The target is a tetratricopeptide repeat-containing protein from Thiohalomonas denitrificans.

Target sequence: MIKPVRRAVFFGLILASLVSGCAMQPPTPATTPQNPAVAELLAAASAETSAGRFPQAIAVLERALRIEPRNPLLWQELARVYLQRGDYRQAEQMAARSNSWVGSNRSLLAENWRIIGAAREQRGDPTGARAAFERAAQLEHL

Starting nanobody (VHH), numbered sequentially rather than by an antibody scheme: QVQLQESGGGLVQPGGSLRLSCAASGTITRLGSMGWYRQAPGKERELVASIYRDGSTSYAESVEGRFTISRDNVKNTLYLQMNSLKPEDTAMYYCRDWVGLSWGQGTQVTVSS

This is the structural model for those sequences.
């Protein structure tokens, strides 16, 4: 479905919105890695996560984080790995770490709060989960 | 672990109605907090309706009063009833399971005379 947009599995991008060759430019993803090697490692980690190979995904992300330790996309992907593996406290911690580097990017913040909400819900904290989901919704203009 | 399949999109005239479905399958036995999103050509994907585990709901201002999100935990299906459709509602519509972080493949809604 979606291309390398981490949060949104989409499309021909692109219908969306960068400055155009084929079309109006799609909206940019949040923070793109500045180092091409980190971009490749992030893509590899996402593939490992989708395949359920969580130790491999973590190892790849840890290598990427040694290169760009303040890149919020790497921390967010690590949070997803932990969430999918059922390590809900770690997932929440990694999403919070991502938030500390995001700055004002509303899409990244919303996704991190969604991961936090999912982790809290899985841990049996429905009140905390609801608060996190509402925070994400406010960031996405609900 | 959770797979989502949207259906119910189509071409409809302004003022018309559609009901979208999002069937969930896989290892999950109950639906949690979920949302419907849409993406119009050239625009970012946006959240239009949310339903939480306790059954409460929230809506984007642009659809409030016209759209209703609901969930059937016997059928593991999320719904979006869309009434009083406008050309501005034309988009690909996606459901998302926020606990499993799953997306559906999308269903196209086109509102045009």

All structures and binding outcomes here are computational predictions, not measurements.

## Mutant 1: Ser56→Gln

Ser56, in the binder's CDR2, makes a hydrogen bond to target Arg130. With Ser56→Gln, predicted affinity rises, and this mutant becomes the parent, the design on which further substitutions are made.

Gln56 lies against Arg130 in place of the hydrogen bond. The pose shifts, adding contacts from binder Tyr52 to target Glu134, binder Asp54 to Arg130, and binder Val99 to target Ala118. The benefit may come as much from this closer fit as from the longer side chain.

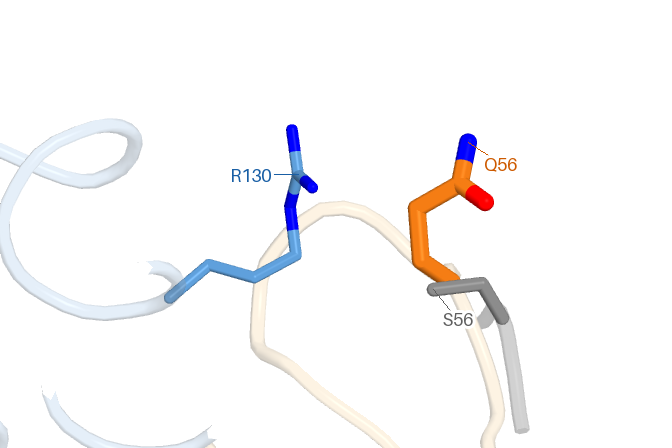
Ser56→Gln beside target Arg130, with the old side chain in gray, the new one in orange and the target in blue. Dashes in these pictures mark polar contacts in a single prediction; the text goes by what most predictions agree on, which may be fewer bonds.

## Mutant 2: Leu101→Gly

Leu101→Gly removes a CDR3 side chain that rests against target Arg80 and Leu83. The mutant is a poorer predicted binder, and the parent stays.

Gly101 makes no consistent contact, and as the binder moves, its Tyr52 leaves target Glu134 and its Asp54 loses its packing against target Arg130. In this parent the leucine probably helps steady the pose, with effects reaching CDR2.

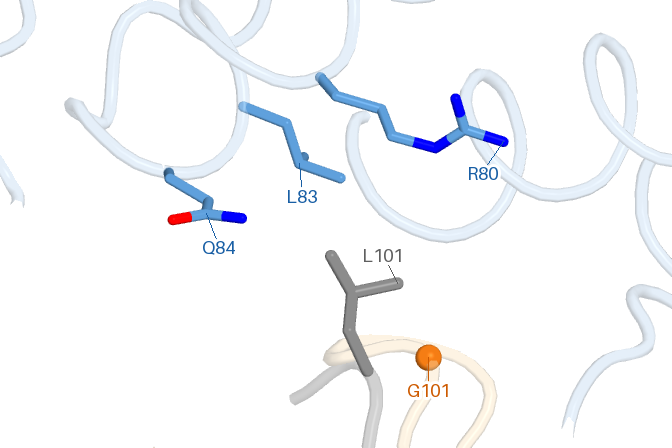
Leu101→Gly with target Arg80, Leu83 and Gln84.

## Mutant 3: Gly100→Thr

The backbone of CDR3 Gly100 hydrogen-bonds to target Gln84 in the starting design, but the residue has no stable contact in the parent. Gly100→Thr is predicted to be neutral and is not kept.

Threonine finds no lasting partner either, and a shift in pose takes binder Val99 off target Ala118. In this setting the added side chain seems to be tolerated without contributing.

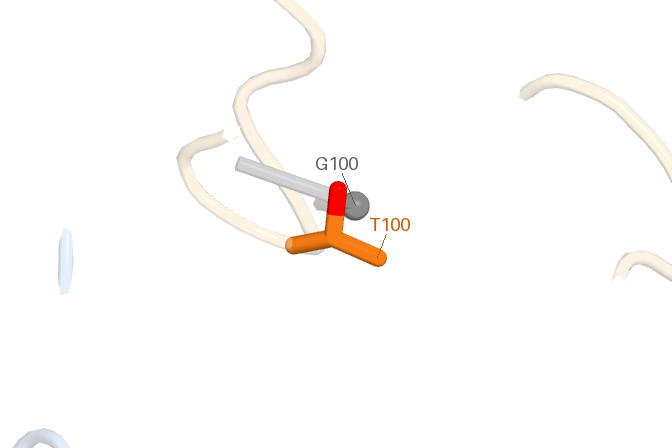
Gly100→Thr, with no target residue near enough to draw.

## Mutant 4: Leu101→Ser

Leu101→Ser puts a small polar side chain where the leucine meets target Arg80 and Leu83. Predicted affinity falls sharply, so the leucine remains.

Ser101 hydrogen-bonds to target Gln84, and the shifted pose lets binder Tyr37 do the same with target Glu111. However, binder Leu47 loses target Ala137, and binder Tyr52 loses target Arg130 and Glu134. The new hydrogen bonds, which must compete with water, apparently cannot repay the lost packing.

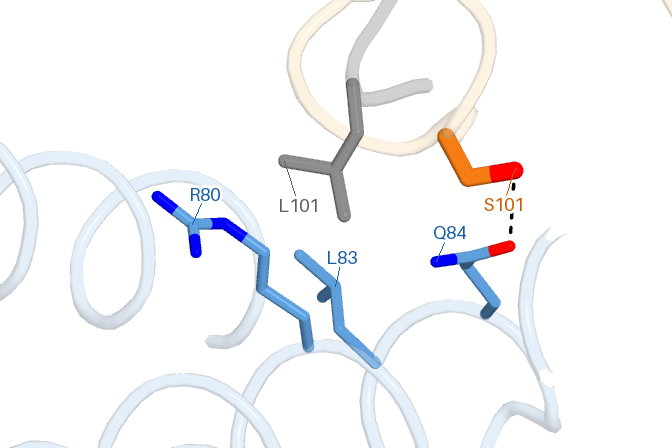
Leu101→Ser with target Arg80, Leu83 and Gln84.

## Mutant 5: Tyr52→Gly and Arg96→Asn

Tyr52→Gly removes a CDR2 ring that lies across target Arg130, Phe133 and Glu134. Arg96→Asn removes a CDR3 charge that pairs with target Glu111 but also sits near the like charge of target Arg114. Together they are computed to be strongly unfavorable and are dropped.

No reliable pose emerges, so there are no new contacts to read. Losing either the aromatic surface or the salt bridge could be costly, and this mutant cannot separate the two.

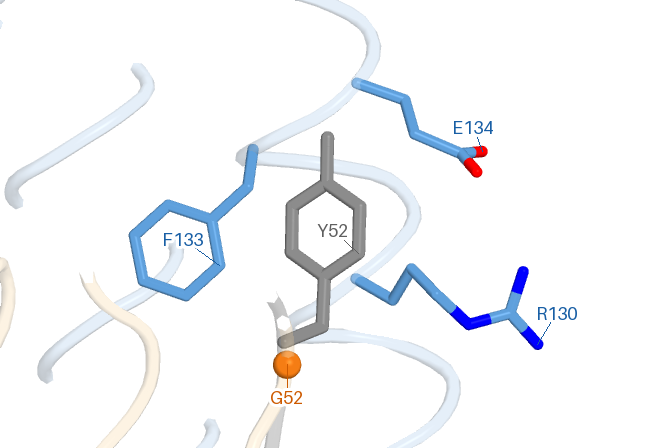
Tyr52→Gly superimposed on the parent's pose, with target Arg130, Phe133 and Glu134.

## Mutant 6: Asp54→Tyr and Leu101→Val

Asp54→Tyr replaces the CDR2 residue that lies against target Arg130 and forms a salt bridge with it. Leu101→Val shortens the side chain touching target Arg80 and Leu83. The mutant is predicted to bind much worse, and the parent stands.

Its placement on the target is uncertain. The lost charge pair is a reasonable suspect, but valine's shorter reach may also matter.

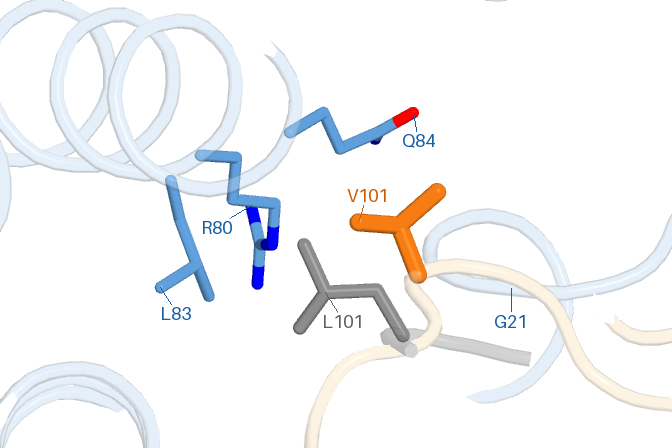
Leu101→Val superimposed on the parent's pose, with target Gly21, Arg80, Leu83 and Gln84.

## Mutant 7: Asp54→Asn

Asp54→Asn keeps roughly the shape of the side chain facing target Arg130 while removing its charge. The substitution is predicted to be highly deleterious and is not retained.

Again the binder cannot be placed with confidence. Because the change in size is so small, the likeliest reading is that the interface depends on the negative charge opposite Arg130.

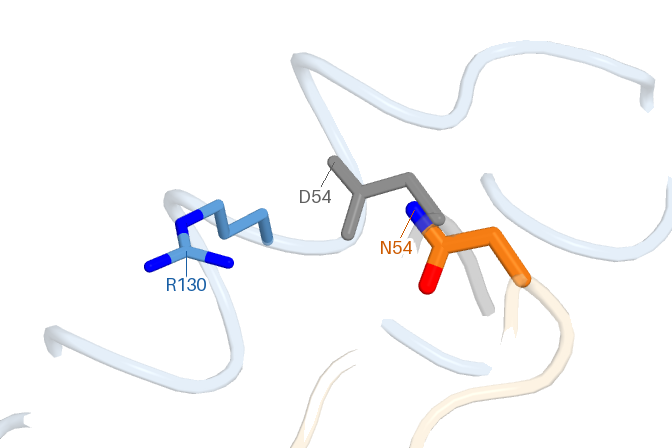
Asp54→Asn beside target Arg130.

## Mutant 8: Arg53→Gly and Leu101→Gly

Arg53→Gly removes a CDR2 side chain that leans on target Glu121, while Leu101→Gly again removes the contact with target Arg80 and Leu83. The double mutant is a better predicted binder and becomes the parent.

Gly53 only grazes target Glu121 and Pro126, and Gly101 just brushes target Arg114. In the shifted pose, binder Asp54 reaches Pro126 and binder Arg96 gains a salt bridge to target Glu140. Binder Trp98 trades its packing against Arg114 for a backbone hydrogen bond to it, and binder Leu47 leaves target Ala137.

Leu101→Gly alone is computed to be unfavorable in the same parent, so Arg53→Gly makes the difference when Gly101 is present. Removing the bulky arginine may let the binder settle into a position that no longer needs the leucine. Whether it would help alone is untested.

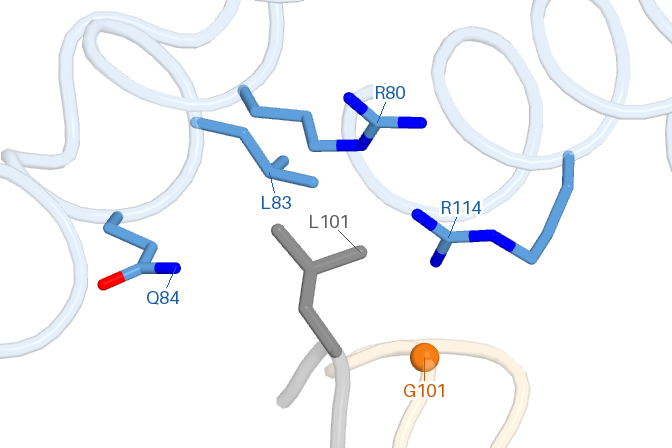
Leu101→Gly in the double mutant, with target Arg80, Leu83, Gln84 and Arg114.

## Mutant 9: Ser33→Ile

In CDR1, Ser33 makes backbone and side-chain hydrogen bonds with target Glu121 and touches target Phe133. With Ser33→Ile, predicted affinity falls steeply, and the serine is kept.

Ile33 contacts target Ala118 and Phe133 in a different pose, without the bonds to Glu121. A branched hydrocarbon cannot replace the hydroxyl and is probably too bulky for the parent's arrangement.

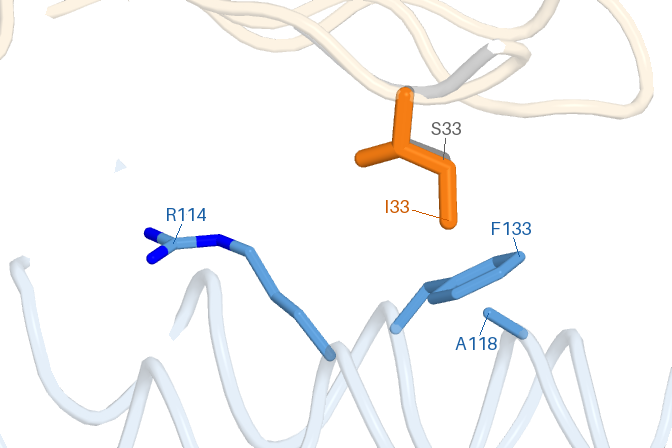
Ser33→Ile with target Arg114, Ala118 and Phe133, the parent overlaid on the mutant's pose.

## Mutant 10: Arg96→Trp and Gly101→Trp

Binder Arg96 now forms salt bridges with target Glu111 and Glu140 and remains near target Arg114, which binder Gly101 lightly touches. Arg96→Trp with Gly101→Trp gives a far poorer predicted binder, and neither is carried forward.

Trp96 meets target Met24, while Trp101 lies against target Glu111, Arg114 and Ile115. The pose shifts, binder Trp98 and Val99 lose their backbone hydrogen bonds to Arg114, and binder Tyr52 leaves target Glu134. The rings appear to gain surface at the expense of specific polar contacts, though neither can be blamed individually.

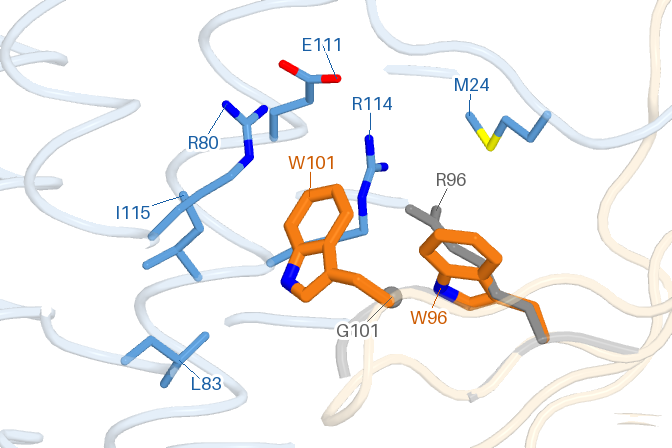
Arg96→Trp and Gly101→Trp with target Met24, Arg80, Leu83, Glu111, Arg114 and Ile115, the parent overlaid on the mutant's pose.

## Mutant 11: Asp54→Pro

In this parent, Asp54 rests against target Pro126 and Arg130 and keeps its salt bridge to the latter. Asp54→Pro is computed to be very unfavorable, leaving the parent unchanged.

The binder adopts another pose, in which Pro54 has no persistent contact. Proline may distort the loop, but the asparagine mutant suggests that losing the charge is explanation enough.

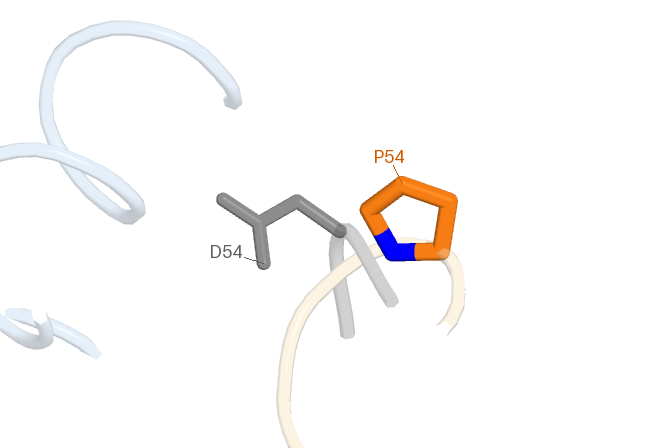
Asp54→Pro, the parent overlaid on the mutant's pose, with no target residue near enough to draw.

## Mutant 12: Ser33→Asn

Ser33→Asn places a larger polar group where the serine bonds to target Glu121 and touches target Phe133. The mutant is predicted to bind worse and is set aside.

Asn33 keeps the Phe133 contact but not the bonds to Glu121. The shift undoes changes seen in mutant 8: binder Leu47 and Trp98 return to their earlier packing, Trp98 loses its backbone bond, binder Asp54 leaves target Pro126, and binder Arg96 loses target Glu140. Polarity alone seems insufficient here, and serine's small size probably matters too.

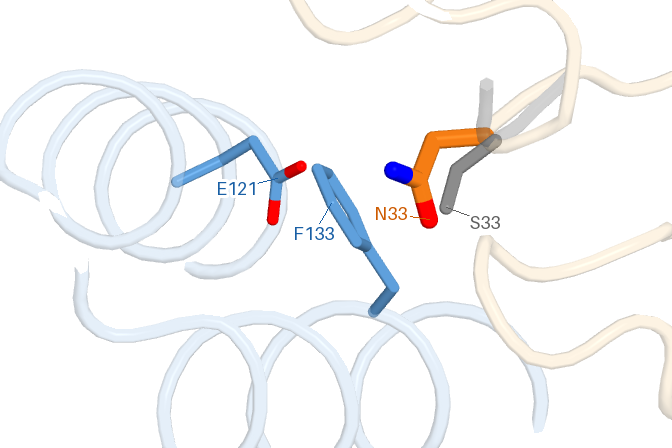
Ser33→Asn with target Glu121 and Phe133, the parent overlaid on the mutant's pose.

## Mutant 13: Gly53→Asn

Gly53→Asn restores a side chain at a position in only glancing contact with target Glu121 and Pro126. It is predicted to be deleterious, and the glycine stays.

Asn53 lies against Glu121 and makes a backbone hydrogen bond to it, but in a different pose. These local contacts do not explain the loss. As with arginine, a side chain here may hinder the seating that glycine allows.

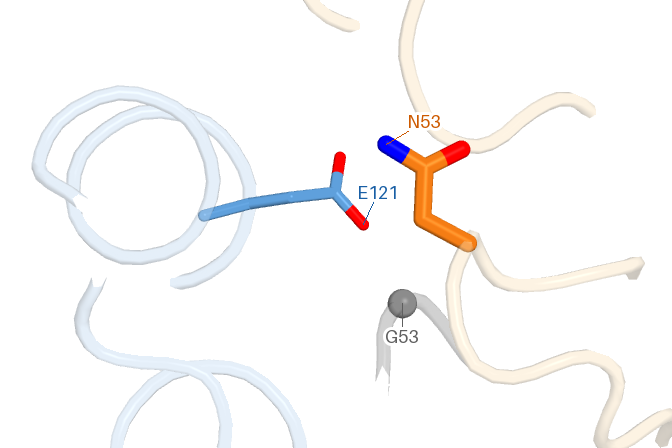
Gly53→Asn beside target Glu121.

## Mutant 14: Asp54→Ile

Asp54→Ile exchanges the aspartate that touches target Pro126 and pairs with target Arg130 for a hydrophobic residue. Predicted affinity falls by a large margin, and the parent is retained.

The binder docks differently, and Ile54 finds no steady partner. Like asparagine and proline, isoleucine cannot form the salt bridge, which is probably their common failing.

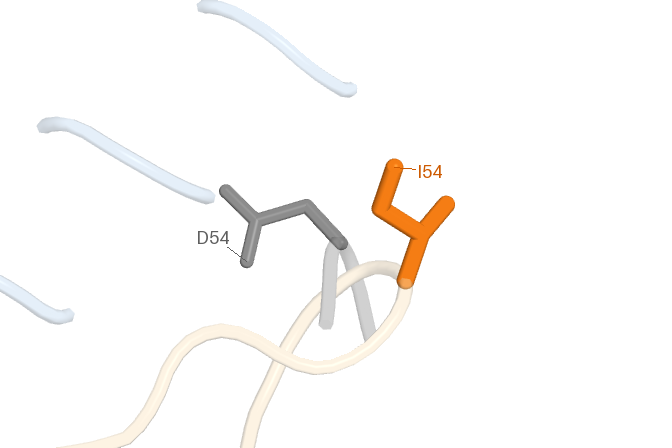
Asp54→Ile, the parent overlaid on the mutant's pose, with no target residue near enough to draw.

## Mutant 15: Gly100→Thr

Gly100→Thr is now made next to binder Gly101, in a parent whose Gly100 just reaches target Arg114. The mutant is predicted to bind better, and the substitution is kept.

Thr100 also only skims Arg114, so the contacts do not account for the gain. Threonine may restrain a loop made flexible by consecutive glycines, which would fit its neutral prediction when the neighbor is leucine.

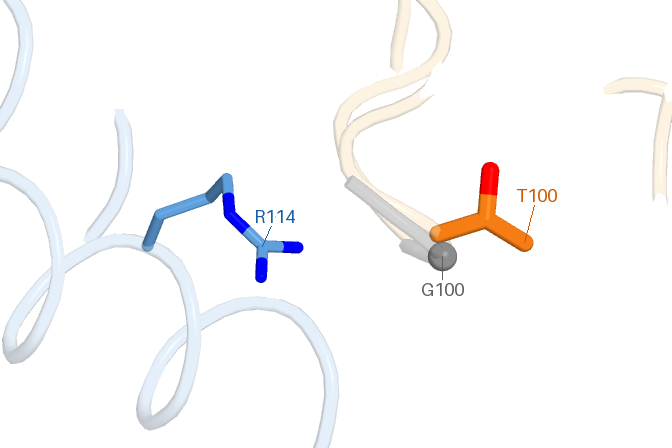
Gly100→Thr beside target Arg114.

## What the predictions favor

The best design is mutant 15, which carries Arg53→Gly, Ser56→Gln, Gly100→Thr and Leu101→Gly. It is a far better predicted binder than the starting nanobody, and its interface is modelled with confidence.

Final sequence: QVQLQESGGGLVQPGGSLRLSCAASGTITRLGSMGWYRQAPGKERELVASIYGDGQTSYAESVEGRFTISRDNVKNTLYLQMNSLKPEDTAMYYCRDWVTGSWGQGTQVTVSS

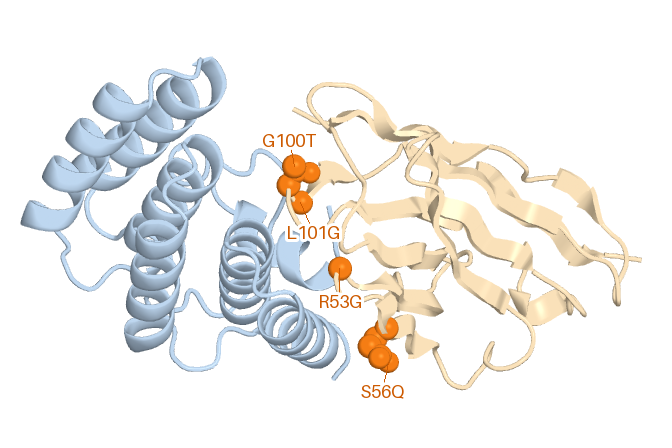
The final complex, with the target in pale blue, the binder in pale orange and side chains that differ from the start as orange spheres.

The predictions most clearly favor two binder residues present from the start: a negatively charged Asp54 opposite target Arg130, and a small, hydroxyl-bearing Ser33 against target Glu121 and Phe133. Around them, the binder's aromatic Tyr52 and Trp98 contact Phe133, and Gln56 is preferred to serine beside Arg130. In CDR3, Trp98 and Val99 make backbone hydrogen bonds to target Arg114, and the positive Arg96 pairs with target Glu140. Support for Tyr52 and Arg96 comes only from contacts and double mutants, while Trp98 and Val99 are never varied.

Other preferences depend on context. Glycine is favored at binder position 53 when 101 is also glycine, and threonine at 100 is computed to help only in that background. While Arg53 remains, position 101 does better as leucine than as glycine or serine.

The predictions argue against neutralizing Asp54, enlarging Ser33 or placing tryptophans at both 96 and 101. They also disfavor gaining a new hydrogen bond or hydrophobic contact at the cost of the binder's hold on target Glu121, Arg130 and Arg114.